Binder variants against a DUF1801 domain-containing protein

The target is a DUF1801 domain-containing protein: MSSKQVTAHLAKLPQPQKSTLQELRKSILEVIPEAEEVISYGFPGYRINGKIICGFDAFKNHCSFFPHSSLVIPELEKELLNYKTSKGALQFAVDKPLPKSLVRKLIKTRMRLLAETK

The starting design is an 83-residue minibinder: SALLEEYLAFLYDFKSILERIIRLERYVTESEHEAAESQLSFVEGLIGNARSRTDEDIRSVMRRNQPAYDYFKRLLERAERRA

All structures and binding outcomes here are computed, not measured.

The first variant is S41F/R64L. In the binder's second helix, Ser41 rests against target His68 and Ser69 and hydrogen-bonds to the latter's backbone. In its third helix, Arg64 bonds to the backbone of target Gly42, touches target Phe43 and forms a salt bridge with target Asp57. The pair is predicted to be strongly affinity-reducing. No reliable bound arrangement emerges, so the loss of these polar bonds is only a plausible cause.

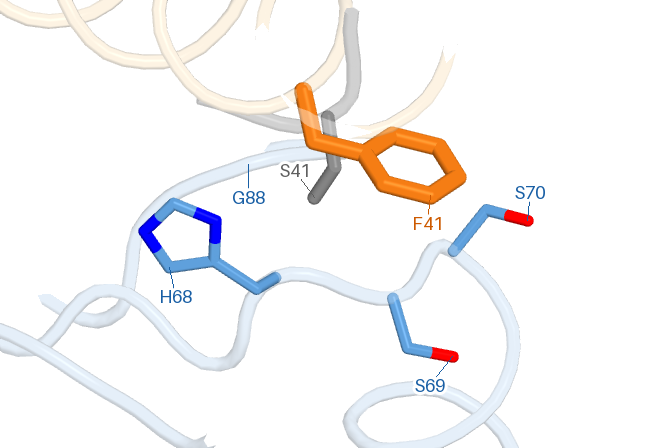
S41F, with the old side chain in gray, the new one in orange, and target His68, Ser69, Ser70 and Gly88 in blue. Dashes in these pictures mark polar contacts in a single prediction; the text goes by what most predictions agree on, which may be fewer bonds.

D57K/Y71K alters the third helix, where binder Asp57 touches target Phe59 and bonds to the backbone of target Lys60, while Tyr71 has no lasting contact. This variant is expected to leave the binder better able to bind, and it becomes the running best. Neither lysine holds a target contact, though binder Ser52 gains a backbone hydrogen bond with target Lys60. The contacts do not clearly explain the gain.

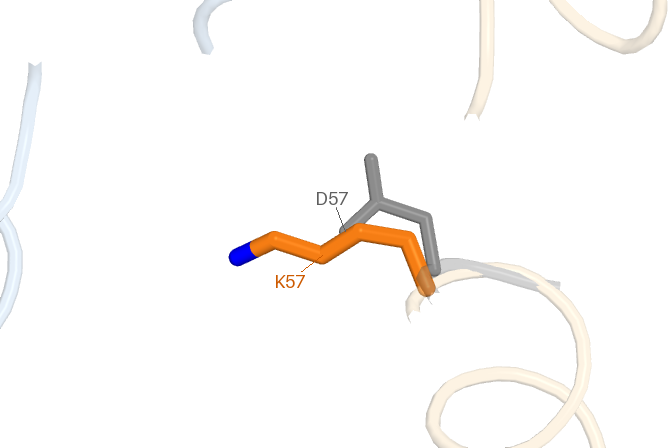
D57K, with the old binder laid onto the new pose and no target residue near enough to draw.

E30G/R64L replaces second-helix Glu30, which grazes target Thr117 and Lys118, and Arg64, which in this running best only leans on target Tyr41. Following these replacements, the target is predicted to be bound about as well as before, and they are not kept. Leu64 meets the same tyrosine, so leucine probably suffices when the arginine is making no polar bonds.

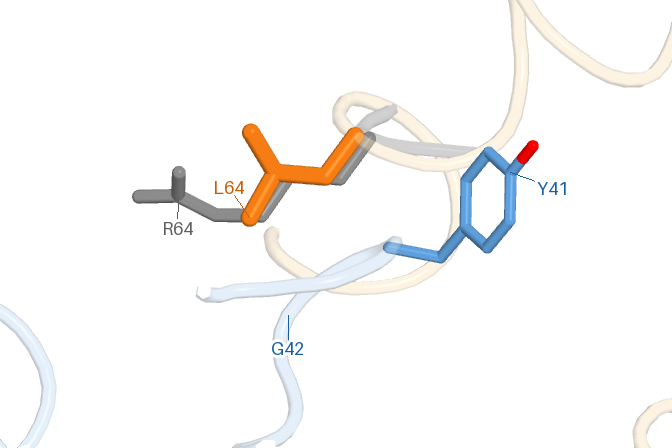
R64L beside target Tyr41 and Gly42.

S41R/E44K changes binder Ser41, against target His68 and Ser69, and Glu44, a turn along the helix against target Lys87. The predicted consequence is greatly weakened binding. The binder cannot be placed with confidence. Arginine may crowd the serine's site, and both new positive charges may repel the target lysine.

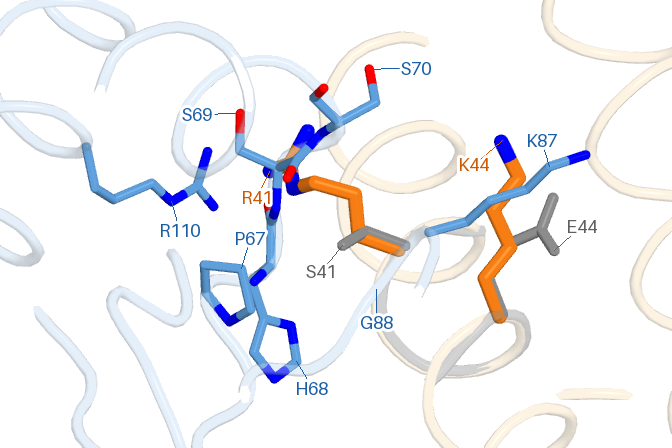
S41R/E44K laid onto the earlier pose, near target His68, Ser69, Lys87 and Arg110.

K57D/N65L restores aspartate in place of the unengaged Lys57 and replaces third-helix Asn65, which touches target Tyr41 and bonds to its backbone. Relative to the running best, the modelled interaction is stronger, and both replacements are carried forward. Binder Asp57 regains target Phe59 and Lys60, Leu65 settles on target Phe43, and binder Leu46 meets target Phe66. Nonpolar packing and the restored hydrogen bond may both contribute.

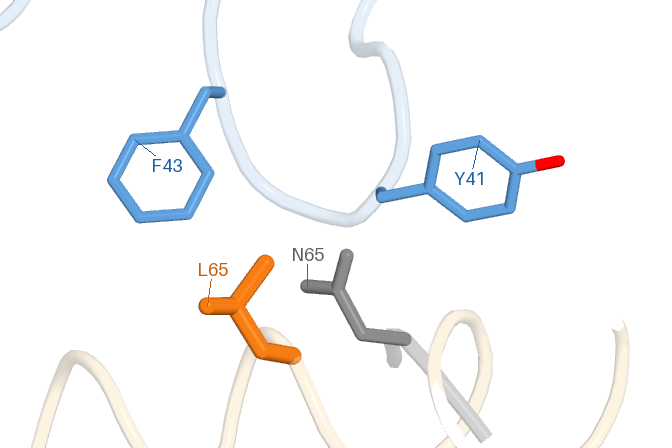
N65L with target Tyr41 and Phe43.

F42Y/A68W alters second-helix Phe42, nestled against target Phe43, Phe66 and His68, and third-helix Ala68, against target Tyr41. Set against the running best, this variant is a far weaker predicted binder. Tyr42 trades target His68 for Tyr41, which Trp68 also touches, while binder Leu46, Val61 and Arg64 lose contact with the target phenylalanines. Either the hydroxyl or the bulky indole could be disturbing this aromatic patch.

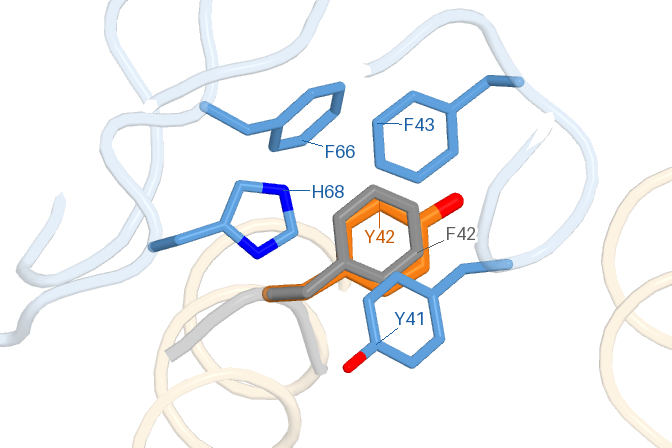
F42Y among target Tyr41, Phe43, Phe66 and His68.

F42Y/L65G pairs the same replacement of Phe42 with removal of the leucine side chain lying on target Phe43. It is computed to be affinity-reducing. The binder shifts, Tyr42 bonds to the backbone of target Ser40, and Gly65 only skims target Tyr41. Binder Leu46 again loses target Phe66, which casts suspicion on the hydroxyl, although glycine also sacrifices packing and may loosen the helix.

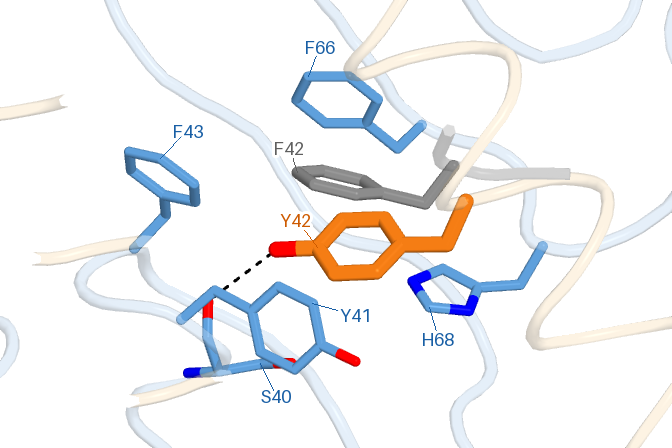
F42Y with target Ser40, Tyr41, Phe43, Phe66 and His68.

L65N/K71R changes Leu65, on target Phe43, and Lys71, which now lies along target Tyr41 and hydrogen-bonds to it. The variant is expected to leave the binder much less able to bind. Asn65 returns to target Tyr41, Arg71 finds no stable partner, and binder Thr54 and Asp57 lose their packing on target Lys60 and Phe59. Losing the leucine's nonpolar contact may matter, but the two replacements cannot be separated here.

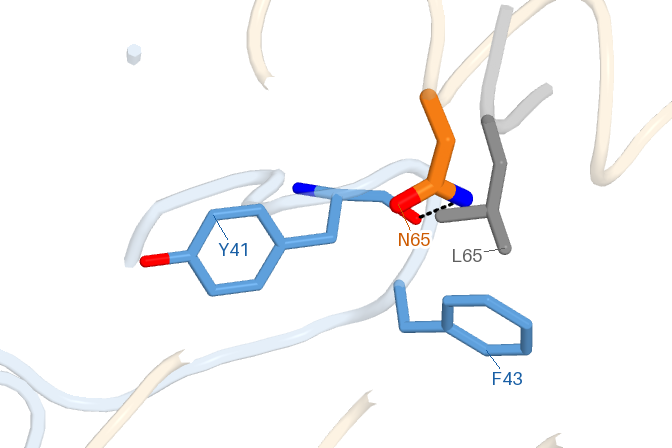
L65N beside target Tyr41 and Phe43.

G48Q/R64F replaces second-helix Gly48, which just reaches target Ser86, and Arg64, now back in its network with target Gly42, Phe43 and Asp57. Following this change, the target is predicted to be bound far worse. In a shifted pose, Gln48 touches target Ser86 and Phe64 lies on target Tyr41 and Gly42. A phenyl ring cannot supply the arginine's hydrogen bond or salt bridge, which is a likely part of the cost.

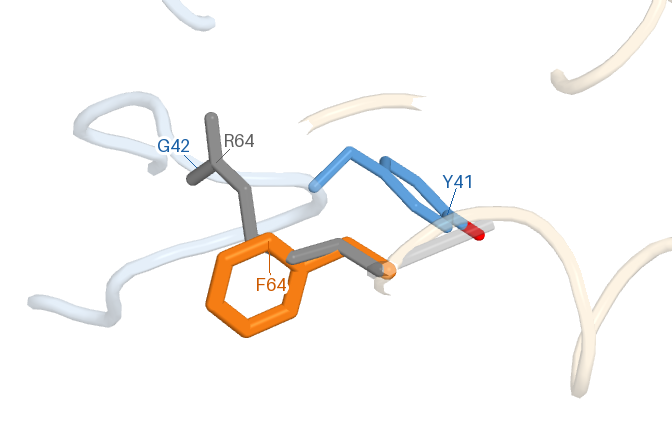
R64F near target Tyr41 and Gly42, with the old binder laid onto the new pose.

S38T/R53L alters second-helix Ser38, hydrogen-bonded to target His68, and the binder's loop residue Arg53, which touches target Phe59 and bonds to target His62. The computed consequence is roughly preserved binding, and the running best stands. Thr38 and Leu53 stay against the target's His68 and Phe59, respectively, without either hydrogen bond. New bonds from binder Asn49 and Ser52 to target Ser64 and Gln91 may compensate.

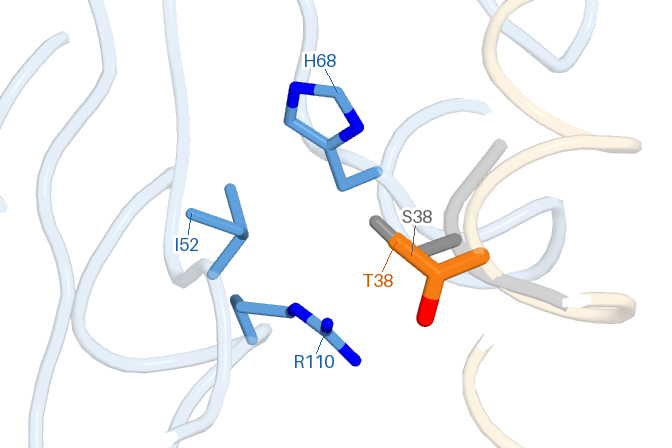
S38T with target Ile52, His68 and Arg110.

S41E/K71Y changes Ser41, bonded to the backbone of target Ser69, and Lys71, bonded to target Tyr41. Relative to the running best, it makes the predicted interaction much weaker. Glu41 bonds to the backbone of target Ser70 instead, and Tyr71 hardly reaches target Tyr41. Phenylalanine, arginine and glutamate at binder position 41 all accompany large losses, which suggests a size limit, though none is tested alone.

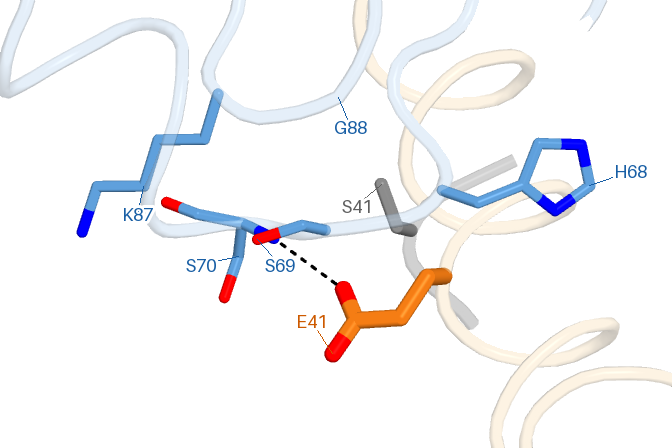
S41E near target His68, Ser69, Ser70 and Lys87.

G48W/A68I enlarges Gly48, at the edge of target Ser86, and Ala68, on target Tyr41. Set against the running best, it is modelled as a weaker binder. Trp48 spreads from target Lys84 to Gln91 and Ile68 keeps the tyrosine contact, but the binder moves, and its Arg53 and Asp57 lose contacts with target His62 and Phe59. The added bulk seems to gain local packing at the expense of overall fit.

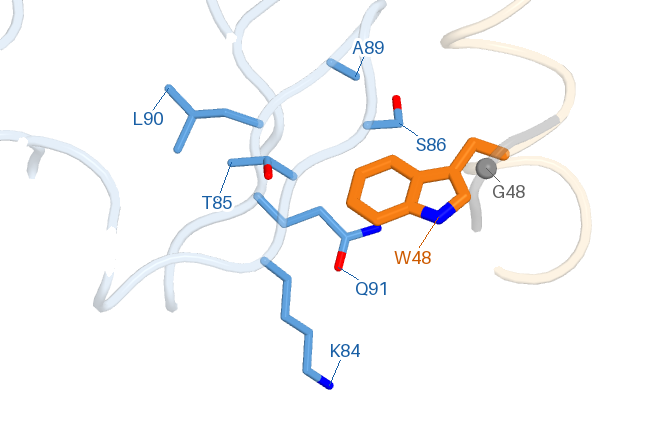
G48W with target Lys84, Thr85, Ser86, Ala89 and Gln91.

R64D/A68L replaces Arg64, the salt-bridge partner of target Asp57, and Ala68, beside target Tyr41. The prediction classes it as strongly affinity-reducing. Both new residues touch target Tyr41 in a displaced pose. The charge reversal removes the salt bridge and probably adds repulsion from the target aspartate, although the leucine may share responsibility.

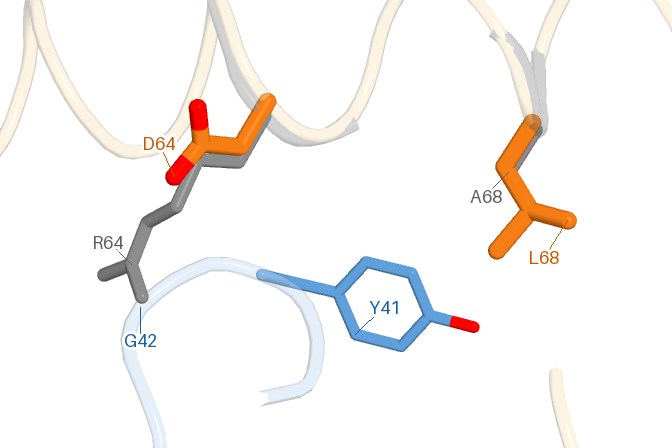
R64D/A68L near target Tyr41 and Gly42, with the old binder laid onto the new pose.

E34V/D57P changes second-helix Glu34, which touches target Lys51 and pairs with target Arg110, and binder Asp57, at target Phe59 and Lys60. The variant is expected to leave the binder less able to bind. Val34 retains only the lysine contact, Pro57 disengages, and the pose shifts. The lost salt bridge and proline's constraint on the third helix are both plausible causes.

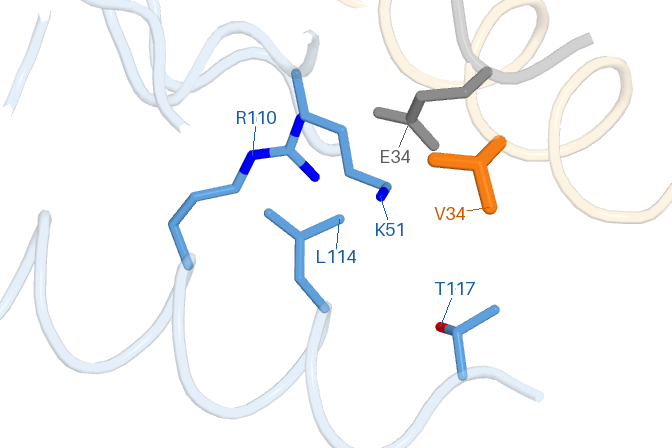
E34V with target Lys51, Arg110, Leu114 and Thr117.

F42V/A68W shrinks Phe42, on target Phe43, Phe66 and His68, and enlarges Ala68, on target Tyr41. Following these replacements, the target is predicted to be bound about as well as by the running best, which is retained. Val42 keeps the phenylalanine's partners, and Trp68 covers target Ser40 and Tyr41. This variant differs from F42Y/A68W only at position 42, so that earlier loss points to tyrosine, perhaps too long or too polar for the site.

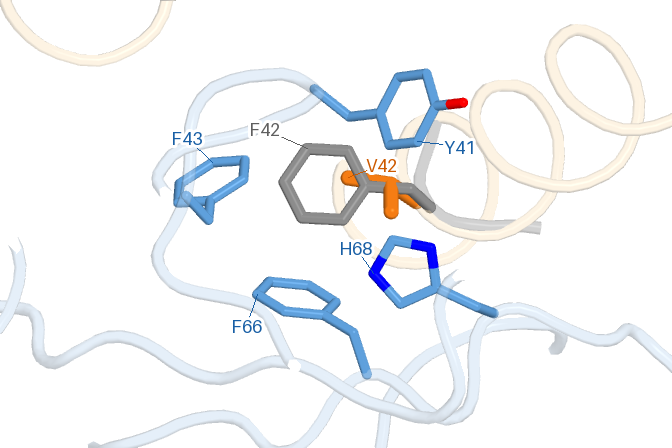
F42V among target Tyr41, Phe43, Phe66 and His68.

N49E/R53L replaces second-helix Asn49, hydrogen-bonded to target Gln91, and Arg53, which contacts target Phe59 and His62. The predicted consequence is strengthened binding, and this becomes the running best. Glu49 hydrogen-bonds to target His62 and Ser64 while still touching target Gln91, and Leu53 stays on target Phe59. Since R53L brings no gain alongside S38T, the longer reach of Glu49 is the likelier cause, though it may depend on the arginine vacating the histidine.

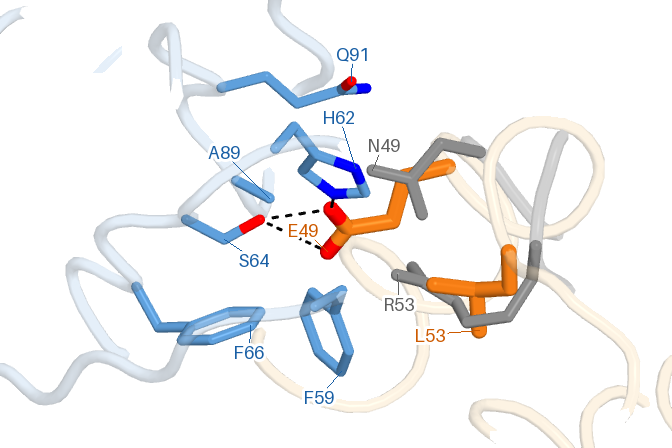
N49E/R53L with target Phe59, His62, Ser64 and Gln91.

Q39S/K71G alters two neighbours of target Tyr41: second-helix Gln39 brushes it, and Lys71 bonds to it. Relative to the running best, the computed interaction is neither clearly stronger nor weaker, and the pair is not kept. Gly71 loses contact, but Ser39 now hydrogen-bonds to the tyrosine, possibly offsetting the loss.

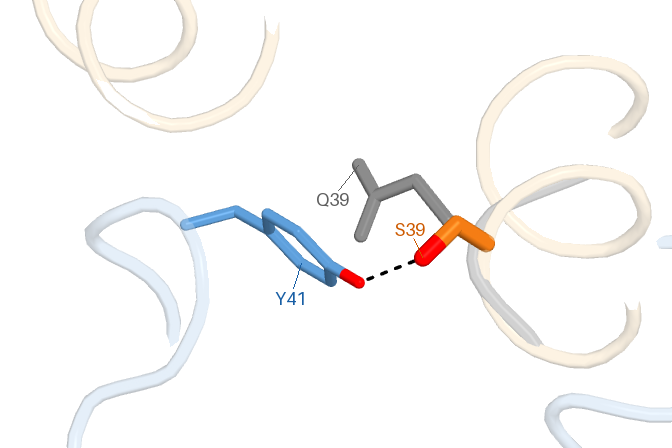
Q39S beside target Tyr41.

F42M/K71A replaces Phe42, against target Phe43, Phe66 and His68, and Lys71, against target Tyr41. Set against the running best, it is predicted to be a roughly equivalent binder and is not adopted. Met42 keeps the same partners, Ala71 scarcely reaches the tyrosine, and binder Val61 gains target Phe59. Apparently position 42 needs no ring, and the lysine's hydrogen bond is dispensable here.

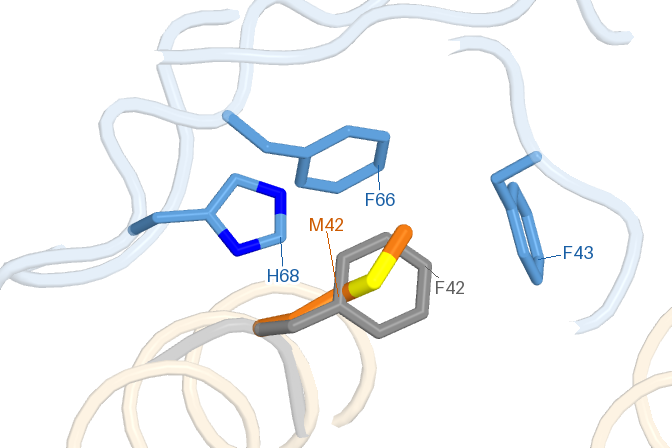
F42M with target Phe43, Phe66 and His68.

The overall best is the variant produced by N49E/R53L. It differs from the start by N49E/R53L/N65L/Y71K and is predicted to bind far better, with a confidently modelled interface.

Its sequence is: SALLEEYLAFLYDFKSILERIIRLERYVTESEHEAAESQLSFVEGLIGEARSLTDEDIRSVMRRLQPAYDKFKRLLERAERRA

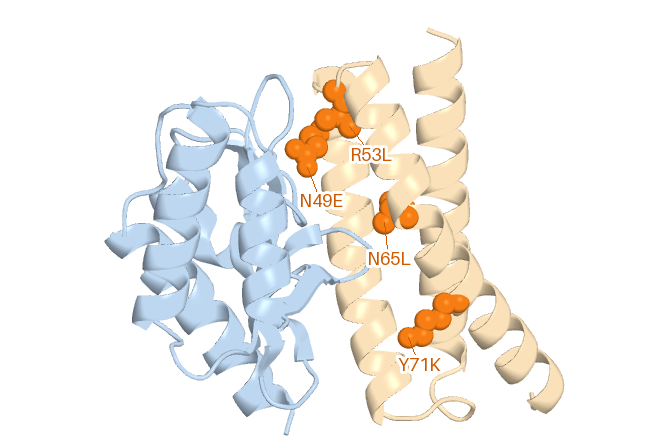
The whole final complex, with the target in pale blue, the binder in pale orange, and the side chains that differ from the start as orange spheres.

The predictions favor a binder that covers the target's aromatic residues with nonpolar side chains: binder Phe42, Leu46, Val61 and Leu65 over target Phe43 and Phe66, Leu53 on target Phe59, and Ala68 and Phe72 on target Tyr41. Binder position 42 also accepts valine or methionine in the pairings tried, and position 71 can be small.

Around this core they favor well-placed polar groups: a small Ser41 at the backbone of target Ser69, Glu49 reaching target His62 and Ser64, and Arg64 engaging target Gly42 and Asp57. Binder Glu34 and Asp57 add links to target Arg110 and the backbone of target Lys60.

They disfavor tyrosine at binder position 42, larger residues at 41 and 48, asparagine or glycine at 65, and removal of Arg64 when its polar bonds are in place. Because the replacements come in pairs, most of these preferences remain inferences, with the case against Tyr42 the most direct.